# Nanobody substitutions against a Planctomycetota acyl carrier protein

The nanobody covered a mostly helical surface of an acyl carrier protein from Planctomycetota, made up of helices near both ends of the chain and the loops beside them.

Target sequence: MSEPLPDAEIEAKVVEAIADQLGIPKSDVTPTSEFNAICDSLDKAELMMEFEDLFEISITDDSATKLTTVSDAVRYIQRTMKES

Starting nanobody (VHH): QVQLVESGGGLVQTGGSLRLSCAASGRDFYDFIIGWFRQAPGKEREFVSSIDMSFGWTFYANSVKGRFTISRDNAKNTVYLQMNSLKAEDTAVYYCAANDGLFPSYEKPSDFDYWGQGTQVTVSS

This is the structural model for those sequences.
Amino acid sequence: MSEPLPDAEIEAKVVEAIADQLGIPKSDVTPTSEFNAICDSLDKAELMMEFEDLFEISITDDSATKLTTVSDAVRYIQRTMKES
Amino acid sequence: QVQLVESGGGLVQTGGSLRLSCAASGRDFYDFIIGWFRQAPGKEREFVSSIDMSFGWTFYANSVKGRFTISRDNAKNTVYLQMNSLKAEDTAVYYCAANDGLFPSYEKPSDFDYWGQGTQVTVSS
């Protein structure tokens, strides 16, 4: 079992993963950024799989559909890591 | 057992400033989202601003961006709303509200489970 990451590190890793996969600056990835505004559904699915690997968590398809913004994803990862 | 107490309301002239405070008590608020909502006579409550206590993210209604600033003091479990360049349209009862972070939400009043009793802000000229 890995130790929980600090909240700031969770946010930083999520922002970096999104920016790297989409080829956009980190400054364009904000808490209010909506996934369907910055990428297509295939990109979103790939991001969810990347988050699963990065944070060693599971993200079901049902949970993924509820993650509308970057802040939604960060908070979901935070909560899920605390529960595991 | 969560309690939210607003203060700092009052009468102010157009263009003036006020600072509202929301003192939170009863438990640890690290995972909470604390928000300000307002309700003018005959209108529905509307979102003003919120802050995520864990991540420090701030959110603003378009009508207040650039004029209002939300902040927190973790040592005092207190959230502030600095209101500058006040307009007559800002006249309302201002409510502090909290979402406990189990299902985070930043702007929808129905997603906030705890509410203060409100403080009146009146902007006149």

All structures and outcomes were computed, and none was checked by experiment. In each round, a script applied substitutions to the best design so far. Substitutions always refer to the binder, and numbering is sequential along each chain, with no antibody scheme.

1. For p.Asp31Pro/p.Asp52Phe/p.Tyr106Leu, the predicted effect was strongly negative. Binder Asp31 in CDR1 and Asp52 in CDR2 had formed salt bridges with target Lys82 and Arg75, respectively, while Tyr106 in CDR3 only grazed the surface. The variant could not be placed reliably, plausibly because both acidic partners for this basic patch were gone.

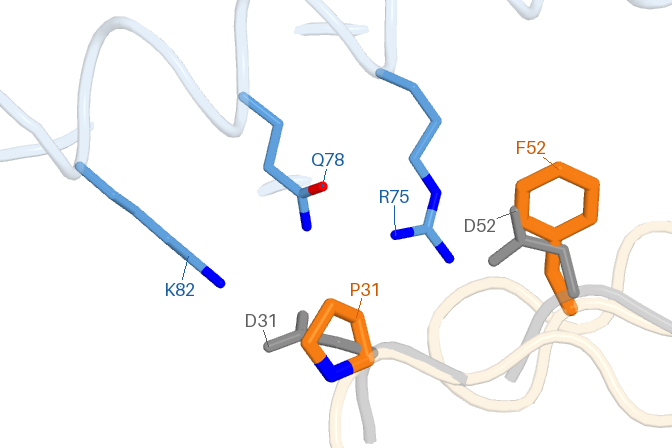
Substitutions p.Asp31Pro/p.Asp52Phe on the earlier pose near target Arg75, Gln78 and Lys82, with old side chains gray, new ones orange and target residues blue. Here and below, any dashes link polar atoms that lie close in one sampled model; the text counts only contacts that most of the models share.

2. The set p.Ser54Thr/p.Thr58Ala/p.Pro104Ala was predicted to boost binding and was carried forward. In CDR2, Thr54 rested against target Asp7, which serine had only brushed, while position 58 made no lasting contact either way. Ala104 in CDR3 gave up proline's contact with target Arg75, which now met binder Ile33 and the Gly101 backbone and left Phe55 and Trp57. This rearrangement may have helped, but no substitution was tested alone.

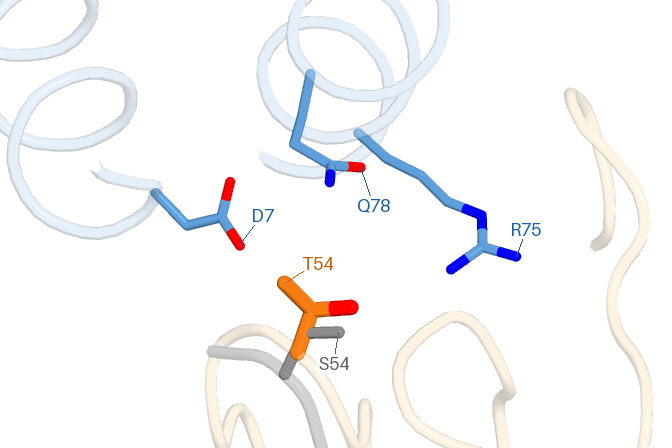
Substitution p.Ser54Thr with target Asp7, Arg75 and Gln78.

3. With p.Ile33Tyr/p.Phe55Gln/p.Tyr106Gln, the design came out far behind in the prediction. Binder Ile33 had lain against target Arg75, Tyr106 against Ser71, and Phe55 across Asp7, Glu11, Val74 and Gln78. No dependable pose emerged. Flexible, polar glutamine may have been a poor replacement for the broad ring at 55, or tyrosine at 33 may have crowded the arginine.

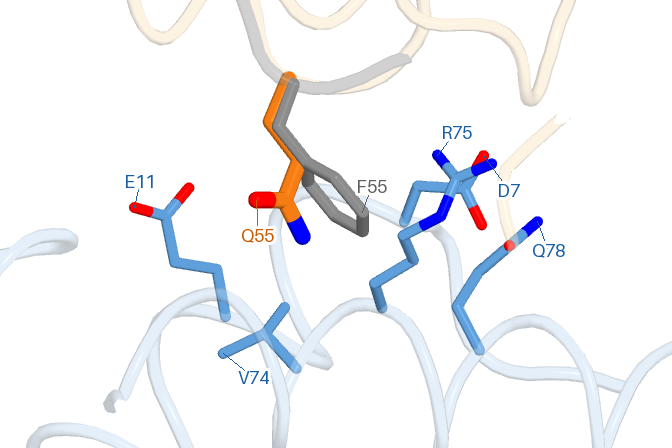
Substitution p.Phe55Gln on the earlier pose, among target Asp7, Glu11, Val74 and Gln78.

4. The combination p.Tyr30Phe/p.Asn99Arg/p.Leu102Val was computed to be highly unfavorable. Binder Tyr30 had hydrogen-bonded to target Asp7, and Leu102 had leaned on target Tyr76 and Arg79. The variant's placement was uncertain. Possible causes were the missing hydroxyl at 30 and a new positive charge at 99, near target Arg75.

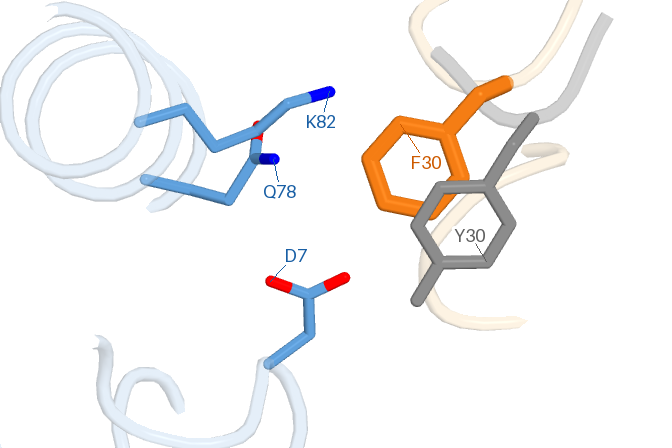
Substitution p.Tyr30Phe with target Asp7, Gln78 and Lys82.

5. Together, p.Ile33Thr/p.Trp57Phe/p.Gly101Glu were predicted to be severely damaging. Binder Trp57 had hydrogen-bonded to target Glu11 and covered Pro31, Ser71 and Val74. Phenylalanine is smaller and lacks the indole NH, which could explain why no convincing complex formed. However, the other substitutions both altered residues in contact with target Arg75.

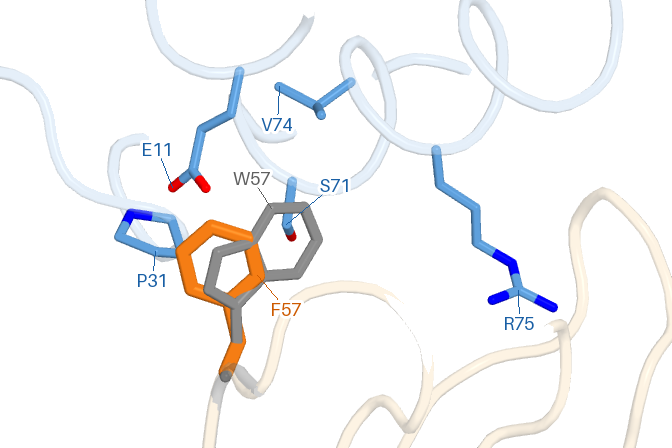
Substitution p.Trp57Phe on the earlier pose, beside target Glu11, Pro31, Ser71 and Val74.

6. The set p.Thr54Ser/p.Trp57Phe/p.Leu102Phe was predicted to diminish binding sharply. It removed a methyl group beside target Asp7, took away the hydrogen-bond donor for target Glu11 and enlarged residue 102. The pose was again unresolved. Sharing this result with round 5 pointed toward a need for tryptophan at 57, without proving it.

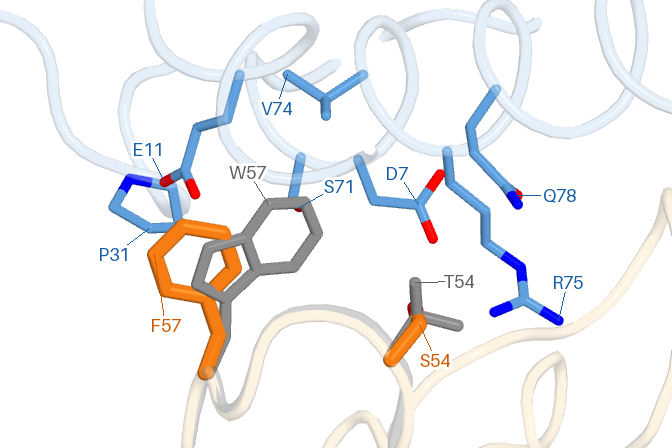
Substitutions p.Thr54Ser/p.Trp57Phe on the earlier pose, near target Asp7, Glu11, Val74 and Gln78.

7. The pair p.Asp52Glu/p.Phe55Tyr had a large negative predicted effect. Both changes were conservative, yet the binder found no reliable position. The longer acid may have fitted the salt bridge to target Arg75 poorly, or the added hydroxyl may have disturbed the ring's seat by target Asp7 and Glu11.

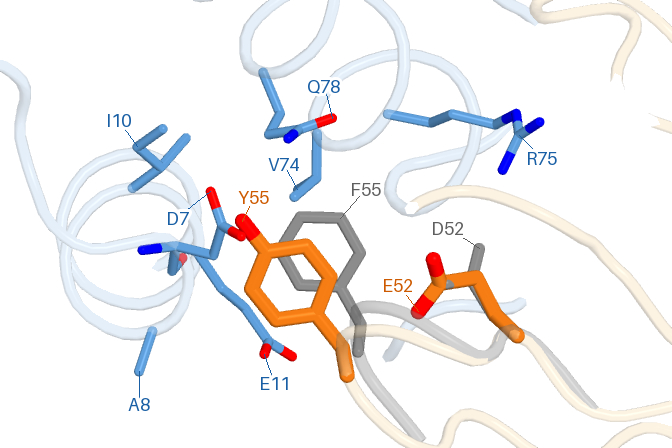
Substitutions p.Asp52Glu/p.Phe55Tyr on the earlier pose, with target Asp7, Glu11, Val74 and Arg75.

8. The variant p.Asn99Thr/p.Leu102Val/p.Ser110Glu came out ahead in the prediction and became the best design so far. Within CDR3, Val102 kept leucine's contacts with target Tyr76 and Arg79, residue 99 still only skimmed target Arg75, and residue 110 had no stable contact. The contacts did not explain the gain. Since valine was accepted here, the trouble in round 4 more likely lay with its companions.

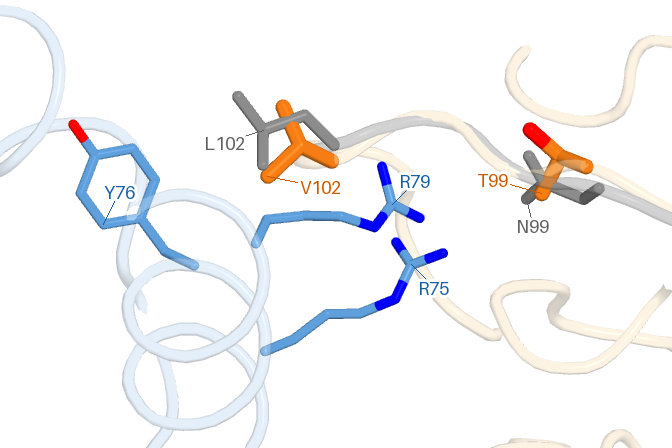
Substitutions p.Asn99Thr/p.Leu102Val with target Arg75, Tyr76 and Arg79.

9. Introducing p.Asp31Arg/p.Gly101Arg was computed to be very unfavorable. Binder Arg31 gained a hydrogen bond to target Gln78, but the salt bridge to Lys82 gave way to a positive charge close to both Arg79 and Lys82. Binder residue 101 kept its backbone hydrogen bond to target Arg75. Repulsion from this basic helix was the likely cost.

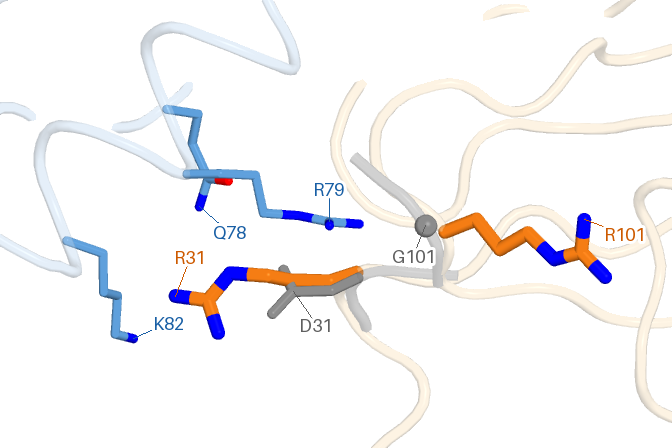
Substitutions p.Asp31Arg/p.Gly101Arg with target Gln78, Arg79 and Lys82.

10. For p.Trp57Thr/p.Asp100Tyr/p.Val102Ile, binding was predicted to diminish greatly. The backbone of binder Asp100 had hydrogen-bonded to target Arg79, which Val102 also touched. No trustworthy pose remained. Threonine probably could not span the patch that Trp57 had covered, and losing an acid near the basic helix may have added to the harm.

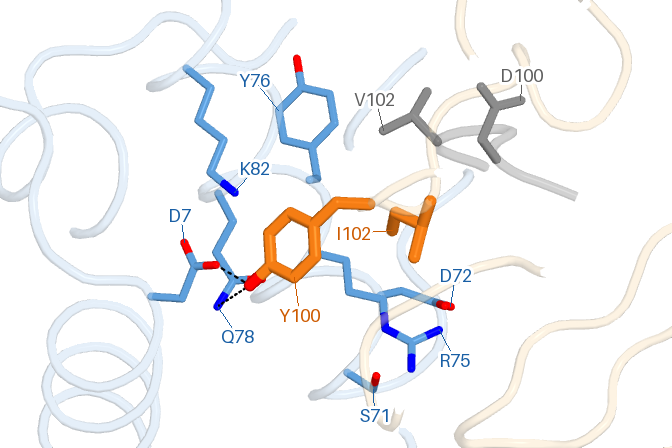
Substitutions p.Asp100Tyr/p.Val102Ile with target Arg75, Tyr76, Gln78 and Lys82.

11. The prediction put p.Thr99Asn/p.Val102Trp/p.Ala104Glu far behind. Binder Trp102 retained contact with target Tyr76 and Arg79 and extended to Thr80 and Glu83. Residue 99 lost its faint contact with target Arg75, and Glu104 found no steady partner. The wider footprint brought no net benefit, and the contacts left the size of the drop unexplained.

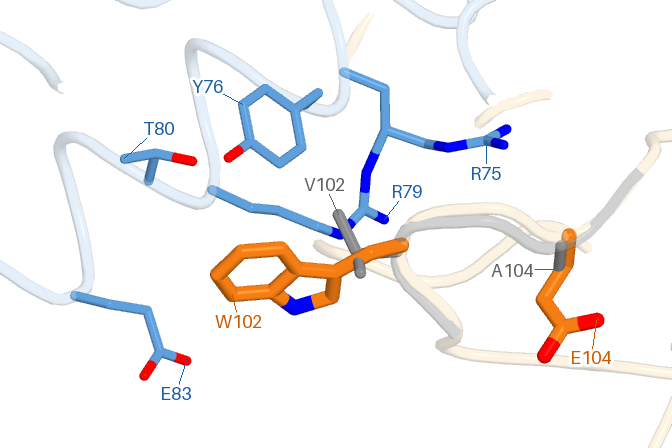
Substitutions p.Val102Trp/p.Ala104Glu with target Tyr76, Arg79, Thr80 and Glu83.

12. The combination p.Asp31Gly/p.Thr54Ser/p.Val102Tyr was predicted to be highly damaging. Binder Tyr102 added hydrogen bonds to target Arg75, Thr80 and Glu83, and Ser54 traded its contact with target Asp7 for a hydrogen bond to Gln78. Gly31, however, lost the salt bridge to target Lys82 and the backbone hydrogen bond to Arg79. Those losses may have outweighed the new polar contacts.

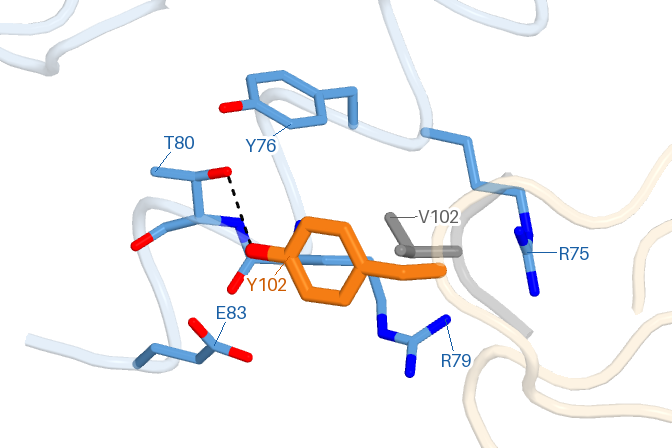
Substitution p.Val102Tyr with target Arg75, Tyr76, Arg79, Thr80 and Glu83.

13. Restoring starting residues through p.Thr54Ser/p.Val102Leu/p.Ala104Pro had a strongly negative predicted effect. Binder Ser54 scarcely reached target Asp7, Leu102 met the same partners as valine, and Pro104 again lay against target Arg75. This suggested that at least one of Thr54, Val102 and Ala104 mattered, without showing which.

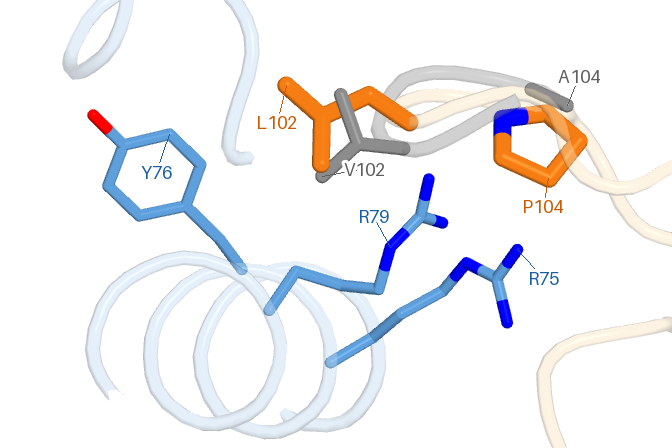
Substitutions p.Val102Leu/p.Ala104Pro with target Arg75, Tyr76 and Arg79.

14. The pair p.Gly101Asp/p.Tyr106Lys was predicted to be advantageous and was kept. Where binder Tyr106 had simply rested on target Ser71, lysine hydrogen-bonded to it and formed a salt bridge with Asp72. Binder Asp101 preserved the backbone hydrogen bond to target Arg75, and Val102 now engaged that arginine through both packing and its backbone. Better charge matching was a plausible cause, though the two contributions could not be separated.

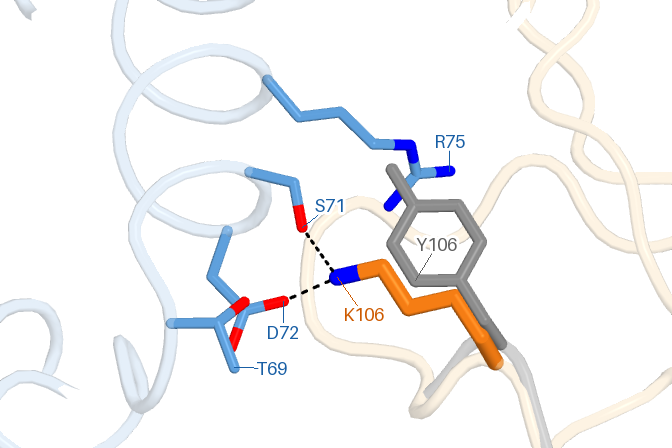
Substitution p.Tyr106Lys with target Thr69, Ser71, Asp72 and Arg75.

15. With p.Tyr30Trp/p.Phe55Tyr, the computed result was very unfavorable. Binder Trp30 lost the hydrogen bond to target Asp7 and lay against Gln78 and Lys82, while the salt bridge from neighboring Asp31 moved from target Lys82 to Arg79. Binder Tyr55 kept the ring's contacts and added a hydrogen bond to the target Asp7 backbone. The CDR1 disturbance seemed the likelier cause, although Tyr55 had also featured in round 7.

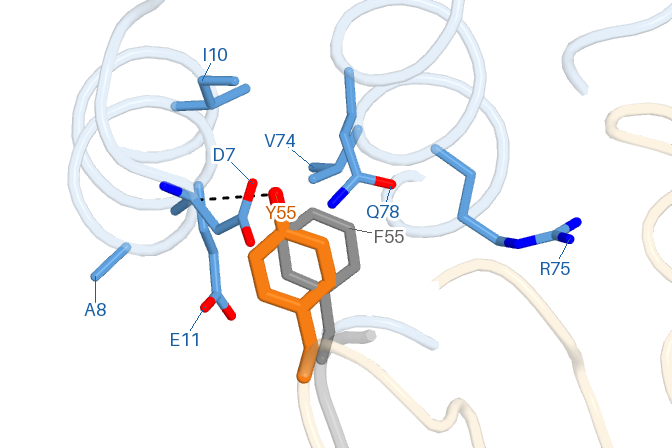
Substitution p.Phe55Tyr with target Asp7, Glu11, Val74 and Gln78.

16. The variant p.Phe55Leu/p.Phe59Leu came out far behind in the prediction. Binder Phe55 had spanned the target helices bearing Asp7 and Val74, and Phe59 had touched target Thr32 in a loop. The complex could no longer be modelled with confidence. Leucine preserves hydrophobicity, so ring size or flatness probably mattered at one or both positions.

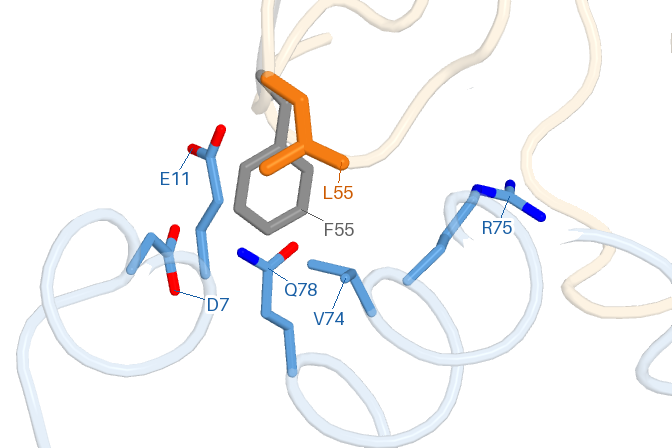
Substitution p.Phe55Leu with target Asp7, Glu11, Val74 and Gln78.

The best design overall came from round 14 and was far ahead of the start in the prediction, with a confidently modelled interface. It carried p.Ser54Thr/p.Thr58Ala/p.Asn99Thr/p.Gly101Asp/p.Leu102Val/p.Pro104Ala/p.Tyr106Lys/p.Ser110Glu.

Final sequence: QVQLVESGGGLVQTGGSLRLSCAASGRDFYDFIIGWFRQAPGKEREFVSSIDMTFGWAFYANSVKGRFTISRDNAKNTVYLQMNSLKAEDTAVYYCAATDDVFASKEKPEDFDYWGQGTQVTVSS

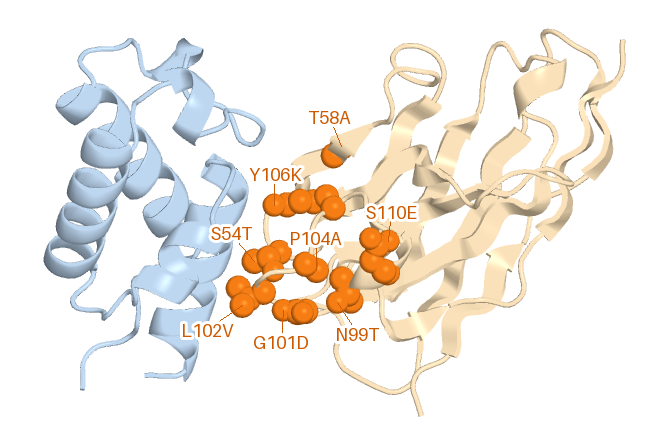
The whole final complex, with the target pale blue, the binder pale orange and side chains that differ from the start as orange spheres.

Against this target, the predictions favored matching charges along the helix bearing Arg75: binder Asp31 opposite target Lys82, Asp52 opposite Arg75, and Lys106 opposite Asp72. In CDR3, the backbone of Asp100, Asp101 and Val102 held target Arg75 and Arg79, with the compact valine against Tyr76, while binder Phe103 covered target Ser63, Lys66, Leu67 and Tyr76. In CDR2, they favored the aromatic Phe55, Trp57 and Phe59 over the patch around target Glu11, Thr32 and Val74. Binder Tyr30 and Thr54 supplied a hydrogen bond and packing at target Asp7, and binder Ile33 supported target Arg75.

Because substitutions always came in groups, each preference remained an inference. The predictions favored keeping aspartate at binder positions 31 and 52, and avoiding arginine near the basic patch, smaller replacements for the CDR2 aromatics and large rings at 102, even when those rings added contacts.